Scientist: How does the starting minibinder sit on its target, dihydroneopterin aldolase from Betaproteobacteria?

The target sequence is: MDTAASRRLRANSKAGGSGRLENSRRIFLKNFDVSISMGVHDFEKQARQRVIVNVDLYIDPDGRIKHDSIRETVDYDFVRKTILEISDSGHFHLQETFCERILDACLAKSGVLAARVSSEKPDVYPDCESVGFEIFRTR

The starting binder is: QSNQEQINVLRERADLVMTAARRLTEPDRKREERIVRPFETTLLFMDSMLDHNPSLSPEERAELESLKRSAEESLERFKERIAAQ

Predicted complex (target, then binder):
């Protein structure tokens, strides 16, 4: 039994969070190669290895609405620079920690509703494309 | 992690790439790259130990140098074979 009151309650519930994400825009950085000091083995601490990063940012649809202006939106230059700063900040034992740092920085930007971050090591094993970690989180 | 444990990890990775190289008998550019890159990365980490680990014993250093030489020879043979195809 679906009443007008029930429809209004569901609409209000969706508008509170999930409706904004459903209408969000995606800005992304795809297959970004970084050289990073990462891993649990001591030999990994003295040499950098190739890691591939993917980031998706889900942006509030109202954030830049009426202007064609970079100053009013999150852009991929921010994402790229953030990844480089974090990758140069020191040694990461786990891909999870590296991904969490990127994710936290992305979600701290105004207008970002959610983010997905992944990290892969493509050069470890010859019998798979990569080994990696991925996180998705909403604000 | 002891020096010997690290050498054992690098030996295992070297064995994997050398085995993959021997098993690839038909030309396949994507698989060739997937073999060469882990080969080179494993050699890079062997060099990292040789260059930056002052606690390697003479015996451990000799073992790692011998392993590196074997892997380099295998990679060179593989590269020559795929270039000839």
């Amino acid at each position: 039994m679906d009443t007008a009151a029930s429809r209004r309650l569901r609409a209000n519930s969706k508008a509170g969070g999930s409706g904004r994400l459903e209408n969000s825009r995606r800005i992304f950085l795809k297959n970004f190669d970084v050289s990073i000091s990462m891993g649990v083995h001591d030999f990994e601490k003295q040499a950098r290895q190739r890691v591939i990063v993917n980031v998706d940012l889900y942006i509030d649809p109202d954030g830049r609405i009426k202007h064609d202006s970079i100053r009013e939106t999150v852009d991929y230059d921010f994402v790229r620079k953030t990844i480089l700063e974090i990758s140069d900040s020191g040694h990461f034992h786990l891909q999870e920690t590296f991904c969490e740092r990127i994710l936290d920085a992305c979600l701290a930007k105004s207008g970002v509703l959610a983010a997905r971050v992944s990290s892969e090591k493509p050069d470890v094993y010859p019998d798979c494309e990569s080994v990696g970690f991925e996180i998705f989180r909403t604000r | 992690q002891s020096n010997q444990e690290q050498i054992n990890v690098l030996r295992e990775r070297a064995d994997l790439v050398m085995t993959a190289a021997r098993r690839l008998t038909e030309p396949d550019r994507k698989r060739e790259e997937r073999i060469v890159r882990p080969f080179e990365t494993t050699l890079l980490f062997m060099d990292s130990m040789l260059d930056h680990n002052p606690s390697l014993s003479p015996e451990e250093r000799a073992e790692l140098e011998s392993l590196k030489r074997s892997a380099e020879e295998s990679l060179e043979r593989f590269k020559e074979r795929i270039a000839a195809q």

Colleague: All structures and outcomes here are computed, not measured. Two binder helices cover two target patches. The binder's Gln6, Val9, Leu10, Phe45 and Met49 surround target Phe43. Its Leu16, Val17, Ala20, Arg37, Pro38 and Thr41 meet the target loop running from Asp123 to Pro126.

Scientist: Should Met49Tyr be considered a downgrade from the starting design?

Colleague: No, a predicted upgrade. In the binder's second helix, methionine touches only target Phe43, while tyrosine also reaches Gln46. A ring with a polar tip plausibly suits that aromatic and polar pair, though contacts shift elsewhere too, including a new salt bridge from binder Arg13 to target Glu44. This variant becomes the parent sequence.

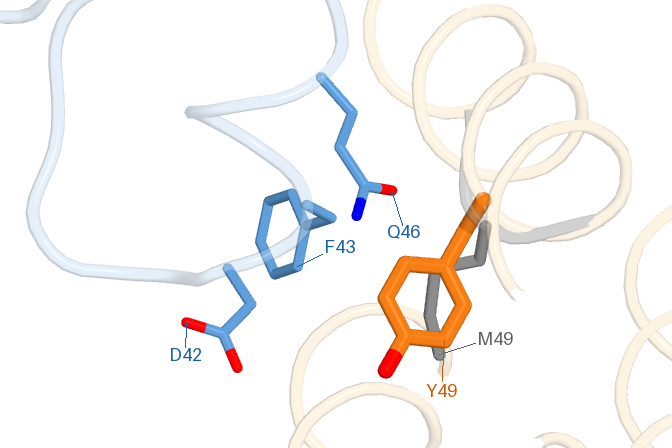
Met49Tyr beside target Asp42, Phe43 and Gln46, with the old side chain gray, the new one orange and target residues blue. Dashes in these pictures mark polar contacts in a single prediction; some don't hold up in repeat predictions, and the text doesn't count them.

Scientist: Does Arg37Asn reduce the binder's affinity?

Colleague: No, predicted affinity stays about the same. Asparagine in the second helix still rests against target Asp123 and removes a positive charge near target Arg50. Lost attraction and relieved repulsion may cancel. The parent sequence stays.

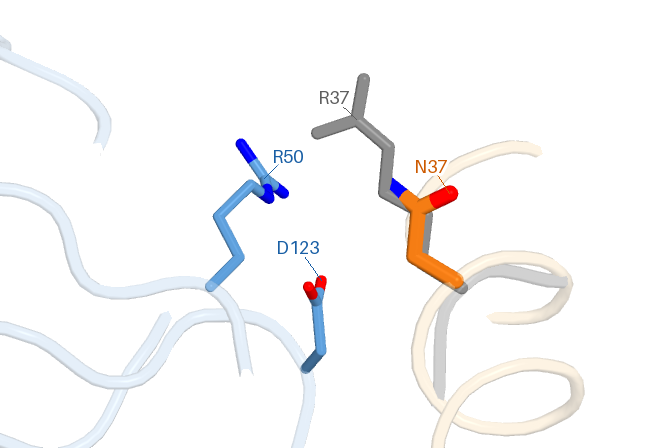
Arg37Asn with target Arg50 and Asp123.

Scientist: Is the Leu10Ala variant a stronger or weaker binder than the parent sequence?

Colleague: Far weaker, by prediction. Leucine in the first helix lies against target Phe43, and alanine is probably too short to cover that ring. No reliable bound arrangement emerges, so that remains an inference.

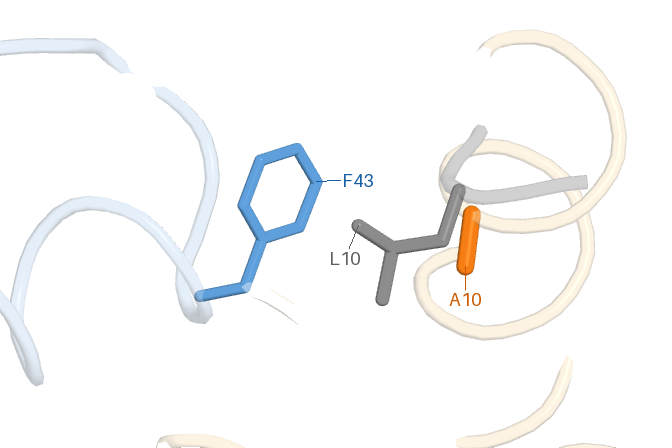
Leu10Ala laid onto the parent's pose, beside target Phe43.

Scientist: Could Arg13Met + Val17Leu + Arg37Ser + Tyr49Phe weaken the interaction?

Colleague: Yes, it is expected to. Methionine keeps contact with target Phe43 but loses the Glu44 salt bridge, and phenylalanine, lacking tyrosine's hydroxyl, no longer reaches target Gln46. Leucine still meets target Pro126, and serine hydrogen-bonds to Asp123. The lost contacts may outweigh the gains, but no single substitution can be blamed.

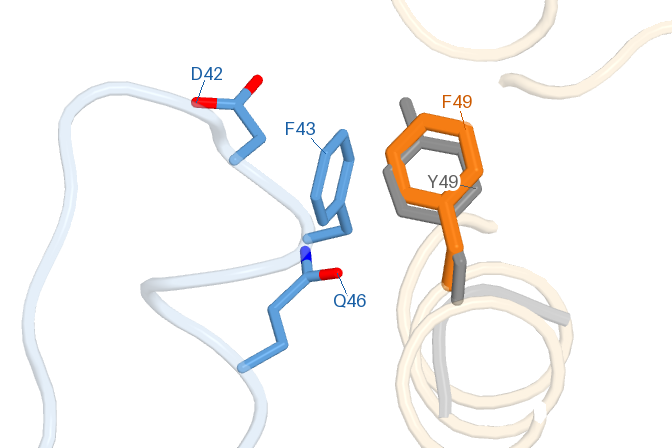
Tyr49Phe with target Asp42, Phe43 and Gln46.

Scientist: Is Gln6Tyr + Val9Phe + Phe45Val + Asn53Thr a downgrade?

Colleague: Yes, a large predicted one, with no dependable placement. In the parent sequence, Gln6 hydrogen-bonds to the backbone of target Asp42 and Phe43, Val9 and Phe45 flank target Phe43, and Asn53 bonds to target Gln46. Adding rings on one helix while removing one from the other may spoil that fit.

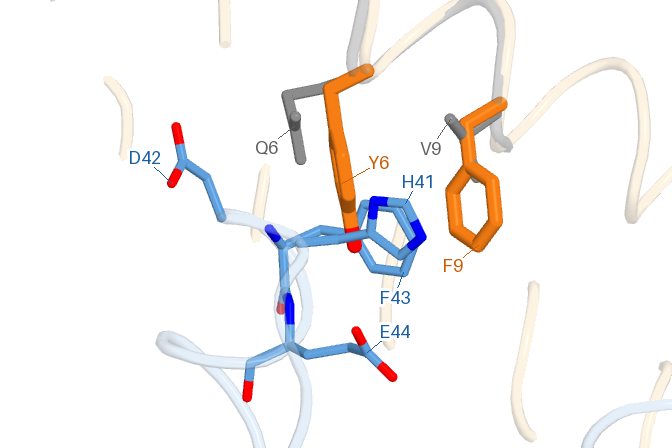
Gln6Tyr and Val9Phe laid onto the parent's pose, with target His41 through Glu44.

Scientist: Does Val9Ala + Arg13Val + Phe45Tyr + Tyr49Leu reduce affinity?

Colleague: Yes, predicted affinity falls sharply. The new tyrosine keeps most of phenylalanine's packing and hydrogen-bonds to target Gln49. However, the smaller residues at binder positions 9, 13 and 49 largely withdraw from target Phe43, and the salt bridge to Glu44 goes. The added hydrogen bonding apparently cannot repay those losses.

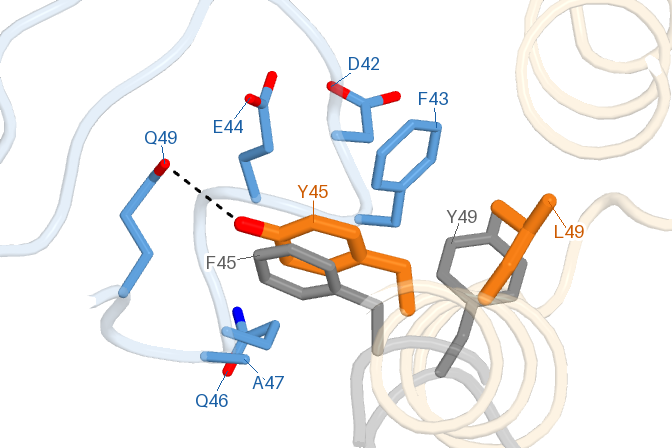
Phe45Tyr and Tyr49Leu near target Phe43, Glu44, Gln46 and Gln49.

Scientist: Is Leu10Tyr stronger or weaker than the parent sequence?

Colleague: Much weaker in the prediction, and its position on the target is uncertain. Since alanine also fares badly here, the space beside target Phe43 seems to suit a medium-sized hydrophobic side chain, with tyrosine perhaps too bulky or polar.

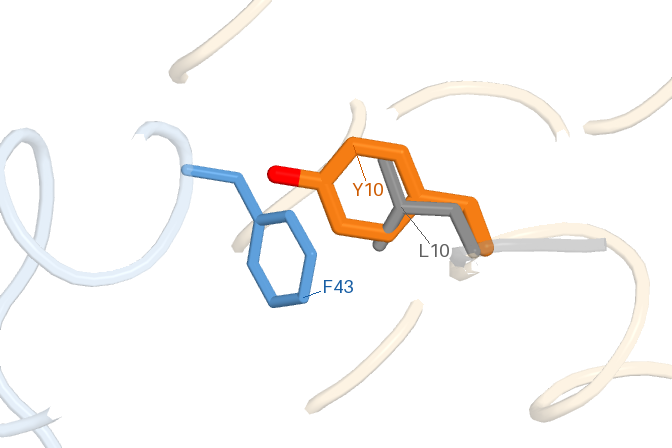
Leu10Tyr laid onto the parent's pose, beside target Phe43.

Scientist: Could Leu16Ser weaken the interaction?

Colleague: Yes, modelled binding weakens. This first-helix leucine spans target Tyr125 and Pro126, whereas serine reaches only the proline. A small polar side chain probably buries less of those two rings.

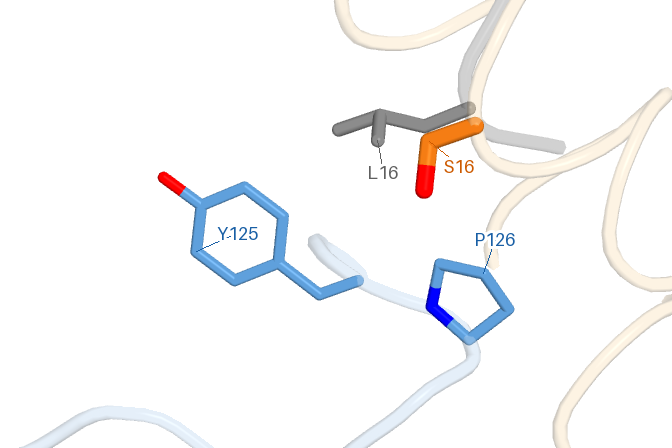
Leu16Ser with target Tyr125 and Pro126.

Scientist: Would Ala20Gly count as a downgrade?

Colleague: Yes, a severe one is predicted, without a trustworthy bound structure. Alanine's methyl group sits against target Pro126. Glycine removes it and may also loosen the binder's first helix, and either effect could matter.

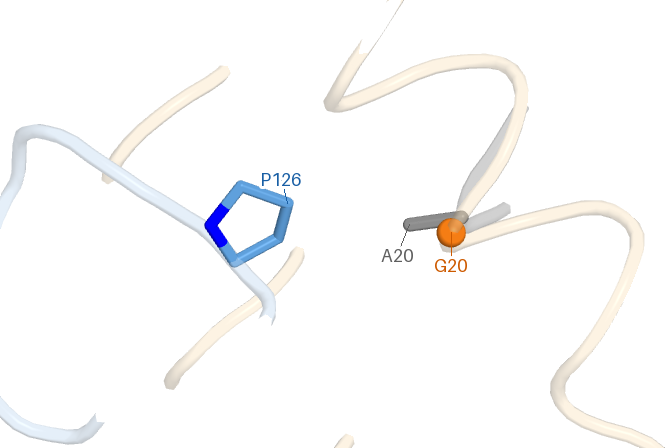
Ala20Gly beside target Pro126.

Scientist: Does Gln6Arg + Leu10Ile + Arg13Ala + Arg34Lys lower affinity?

Colleague: Yes, computed affinity drops steeply, and the new contacts cannot be read reliably. The original residues at binder positions 6, 10 and 13 all touch target Phe43, while binder Arg34 meets target Glu129. Reshaping so much around the ring may be costly, but the individual effects are unresolved.

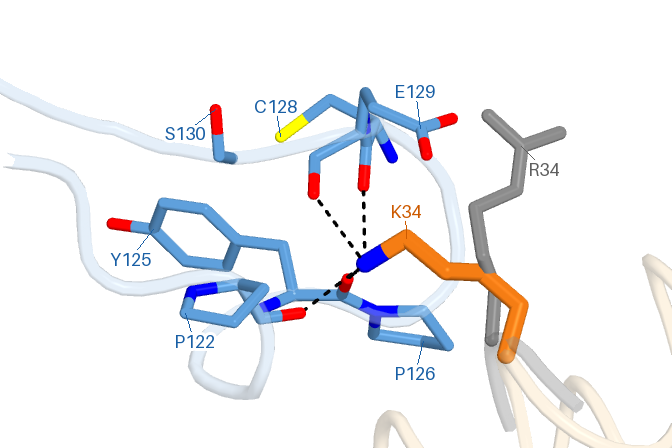
Arg34Lys near target Pro126, Cys128 and Glu129.

Scientist: Is Gln6Thr + Val17Met + Thr41Arg + Ser48Asn a stronger or weaker binder?

Colleague: It is predicted to be far weaker, with no settled docking. Threonine may be too short for glutamine's bonds to the target backbone. The other substitutions add bulk where the parent sequence meets target Pro126, Asp123 and Gln46, so crowding is also possible.

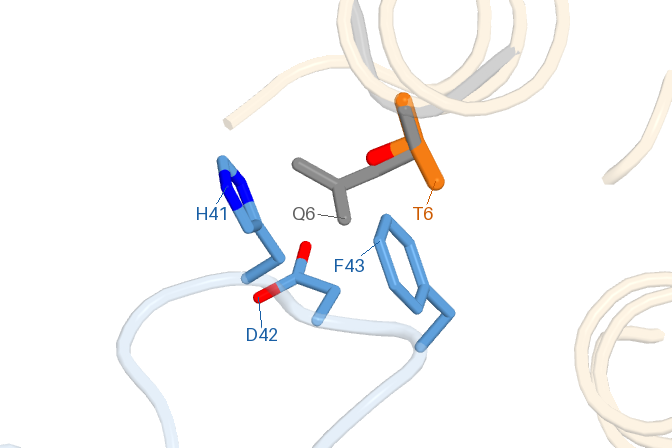
Gln6Thr with target His41, Asp42 and Phe43.

Scientist: Could Pro38Val weaken the interaction?

Colleague: Unlikely; it is expected to strengthen it. Proline touches target Asp123 and Tyr125, while valine meets Asp123, Val124 and Pro126. Binder Arg34 gains hydrogen bonds to the backbone of target Pro126 and Cys128, although binder Arg13 loses its salt bridge. Replacing proline restores a backbone NH, which may let the second helix settle better against the loop. This becomes the parent sequence.

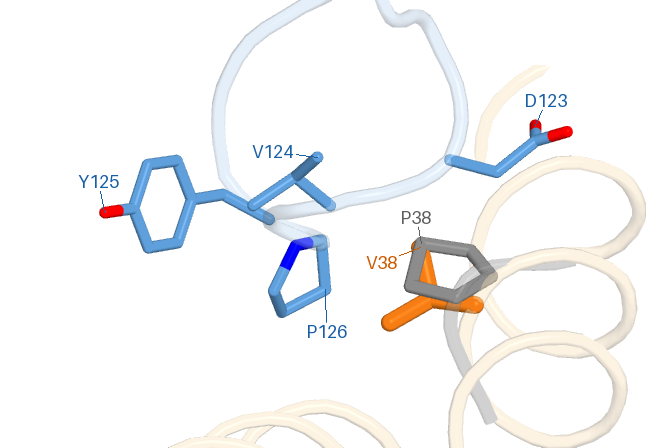
Pro38Val with target Asp123 through Pro126.

Scientist: Should Gln1Gly + Arg34Glu + Arg37Glu + Phe45His be considered a downgrade?

Colleague: Yes, a major one in the prediction. The glutamates put negative charge near target Glu129 and Asp123, replacing the arginines' backbone bonds and salt bridge. Histidine keeps target Phe43 but loses Glu44, Ala47 and Gln49, and glycine gives up a hydrogen bond to target His41. Repulsion and thinner packing probably both contribute.

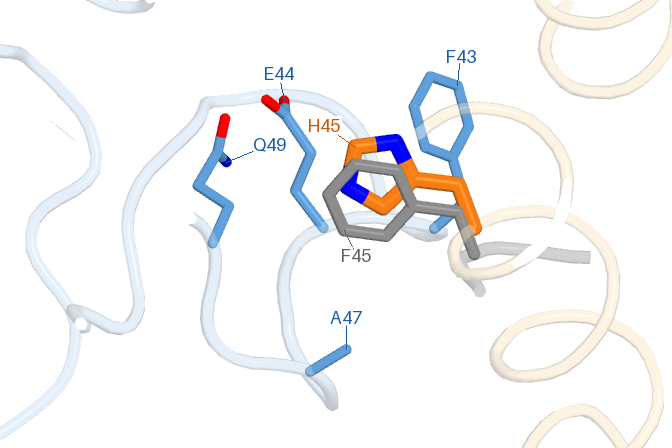
Phe45His with target Phe43, Glu44, Ala47 and Gln49.

Scientist: Does Asn53Gln reduce affinity?

Colleague: No, modelled affinity is about level. This binder loop residue goes from hydrogen-bonding with target Gln46 to merely grazing it, and binder Arg34 loses its bond to target Cys128. Neither bond seems essential. The substitution is not carried forward.

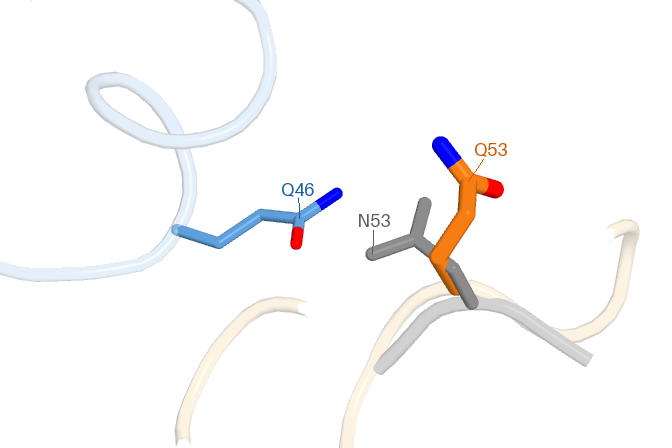
Asn53Gln beside target Gln46.

Scientist: Is Arg34Tyr stronger or weaker than the parent sequence?

Colleague: Weaker, as predicted binding goes. Tyrosine still lies against target Pro126, Cys128 and Glu129 but lacks arginine's backbone hydrogen bonds. Gains elsewhere, including the restored salt bridge from binder Arg13, do not compensate. A flexible, positive hydrogen-bond donor seems to suit this acidic loop better.

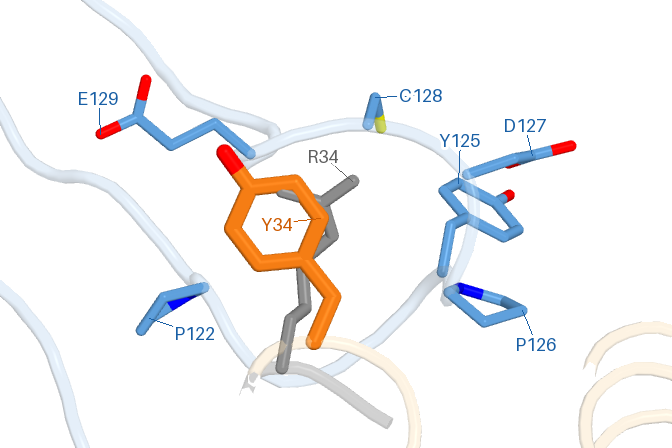
Arg34Tyr near target Pro126, Asp127, Cys128 and Glu129.

Scientist: Could Gln1Phe + Gln6Glu + Arg37Asn + Ser48Ala weaken the interaction?

Colleague: Unlikely; the prediction is stronger binding. At the binder's N-terminus, phenylalanine trades a hydrogen bond to target His41 for packing against Val40 and His41. Glutamate keeps glutamine's backbone bonds and adds a hydrogen bond to target His41, despite the nearby negative Asp42. Asparagine gives up the salt bridge to target Asp123 but removes the repulsion near Arg50, and alanine rests on target Gln46 instead of bonding to its backbone. The gains around His41 may explain the result, though none is isolated. All four substitutions enter the parent sequence.

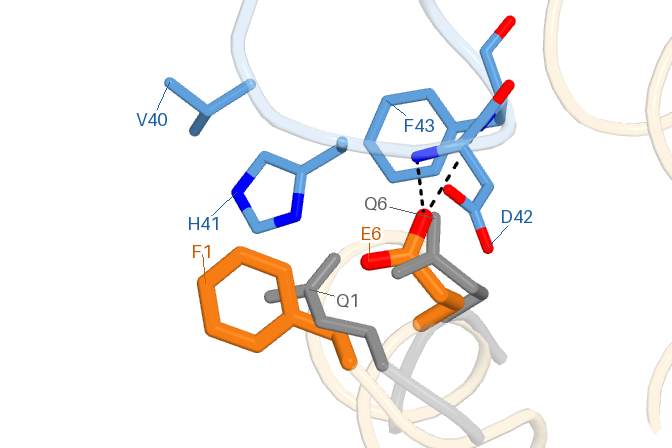
Gln6Glu and Gln1Phe with target Val40 through Phe43.

Scientist: Is Leu16Met + Val17Ser + Asn37Tyr + Tyr49His a downgrade?

Colleague: Yes, a large computed one. Methionine preserves leucine's contacts and the new tyrosine reaches target Arg50, but serine only brushes target Pro126 and histidine scarcely meets Phe43. Binder Glu6 also loses its bond to the target Phe43 backbone. Loosening both patches together is a plausible cause.

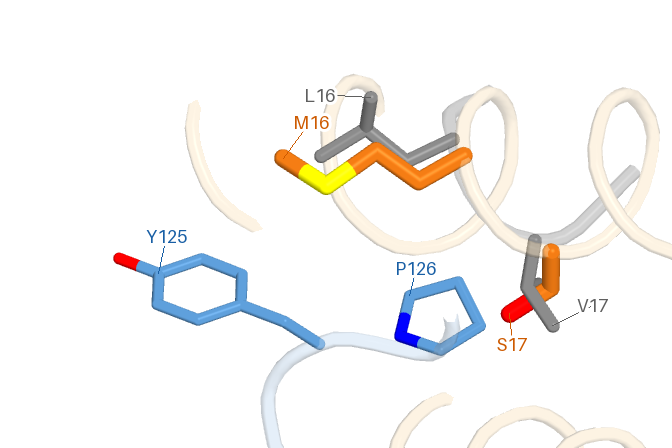
Leu16Met and Val17Ser with target Tyr125 and Pro126.

Scientist: Which design is best overall?

Colleague: The one carrying Gln1Phe + Gln6Glu + Arg37Asn + Pro38Val + Ser48Ala + Met49Tyr. It is predicted to bind far better than the start, with a confidently modelled interface.

Its sequence is: FSNQEEINVLRERADLVMTAARRLTEPDRKREERIVNVFETTLLFMDAYLDHNPSLSPEERAELESLKRSAEESLERFKERIAAQ

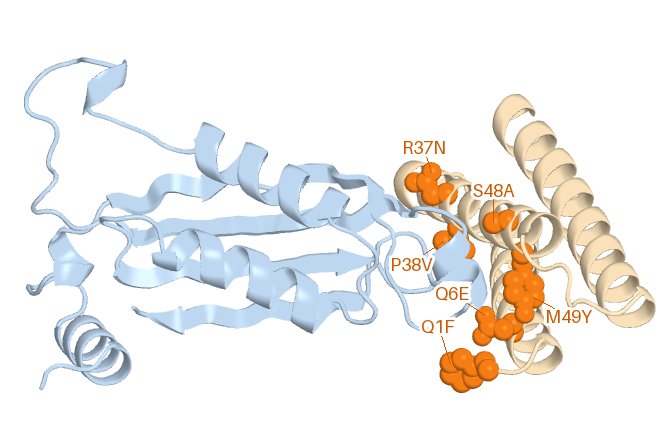
The whole final complex, with the target pale blue, the binder pale orange and side chains that differ from the start as orange spheres.

Scientist: What does this target want from a binder?

Colleague: The predictions favor close packing on both patches. Around target Phe43, that means leucine at binder position 10 and tyrosine at 49. Combined variants also support the binder's Val9 and Phe45, a ring at position 1, and a side chain at 6 that can bond to the target backbone. Around target Pro126, they favor the binder's hydrophobic Leu16, Ala20 and Val38, probably Val17, and Arg34 donating hydrogen bonds to the loop. Binder positions 37 and 53 tolerate at least some polar swaps. The predictions argue against much smaller or bulkier residues at 10, trimming 16 or 20, keeping proline at 38 and, less certainly, placing negative charge opposite target Asp123 and Glu129.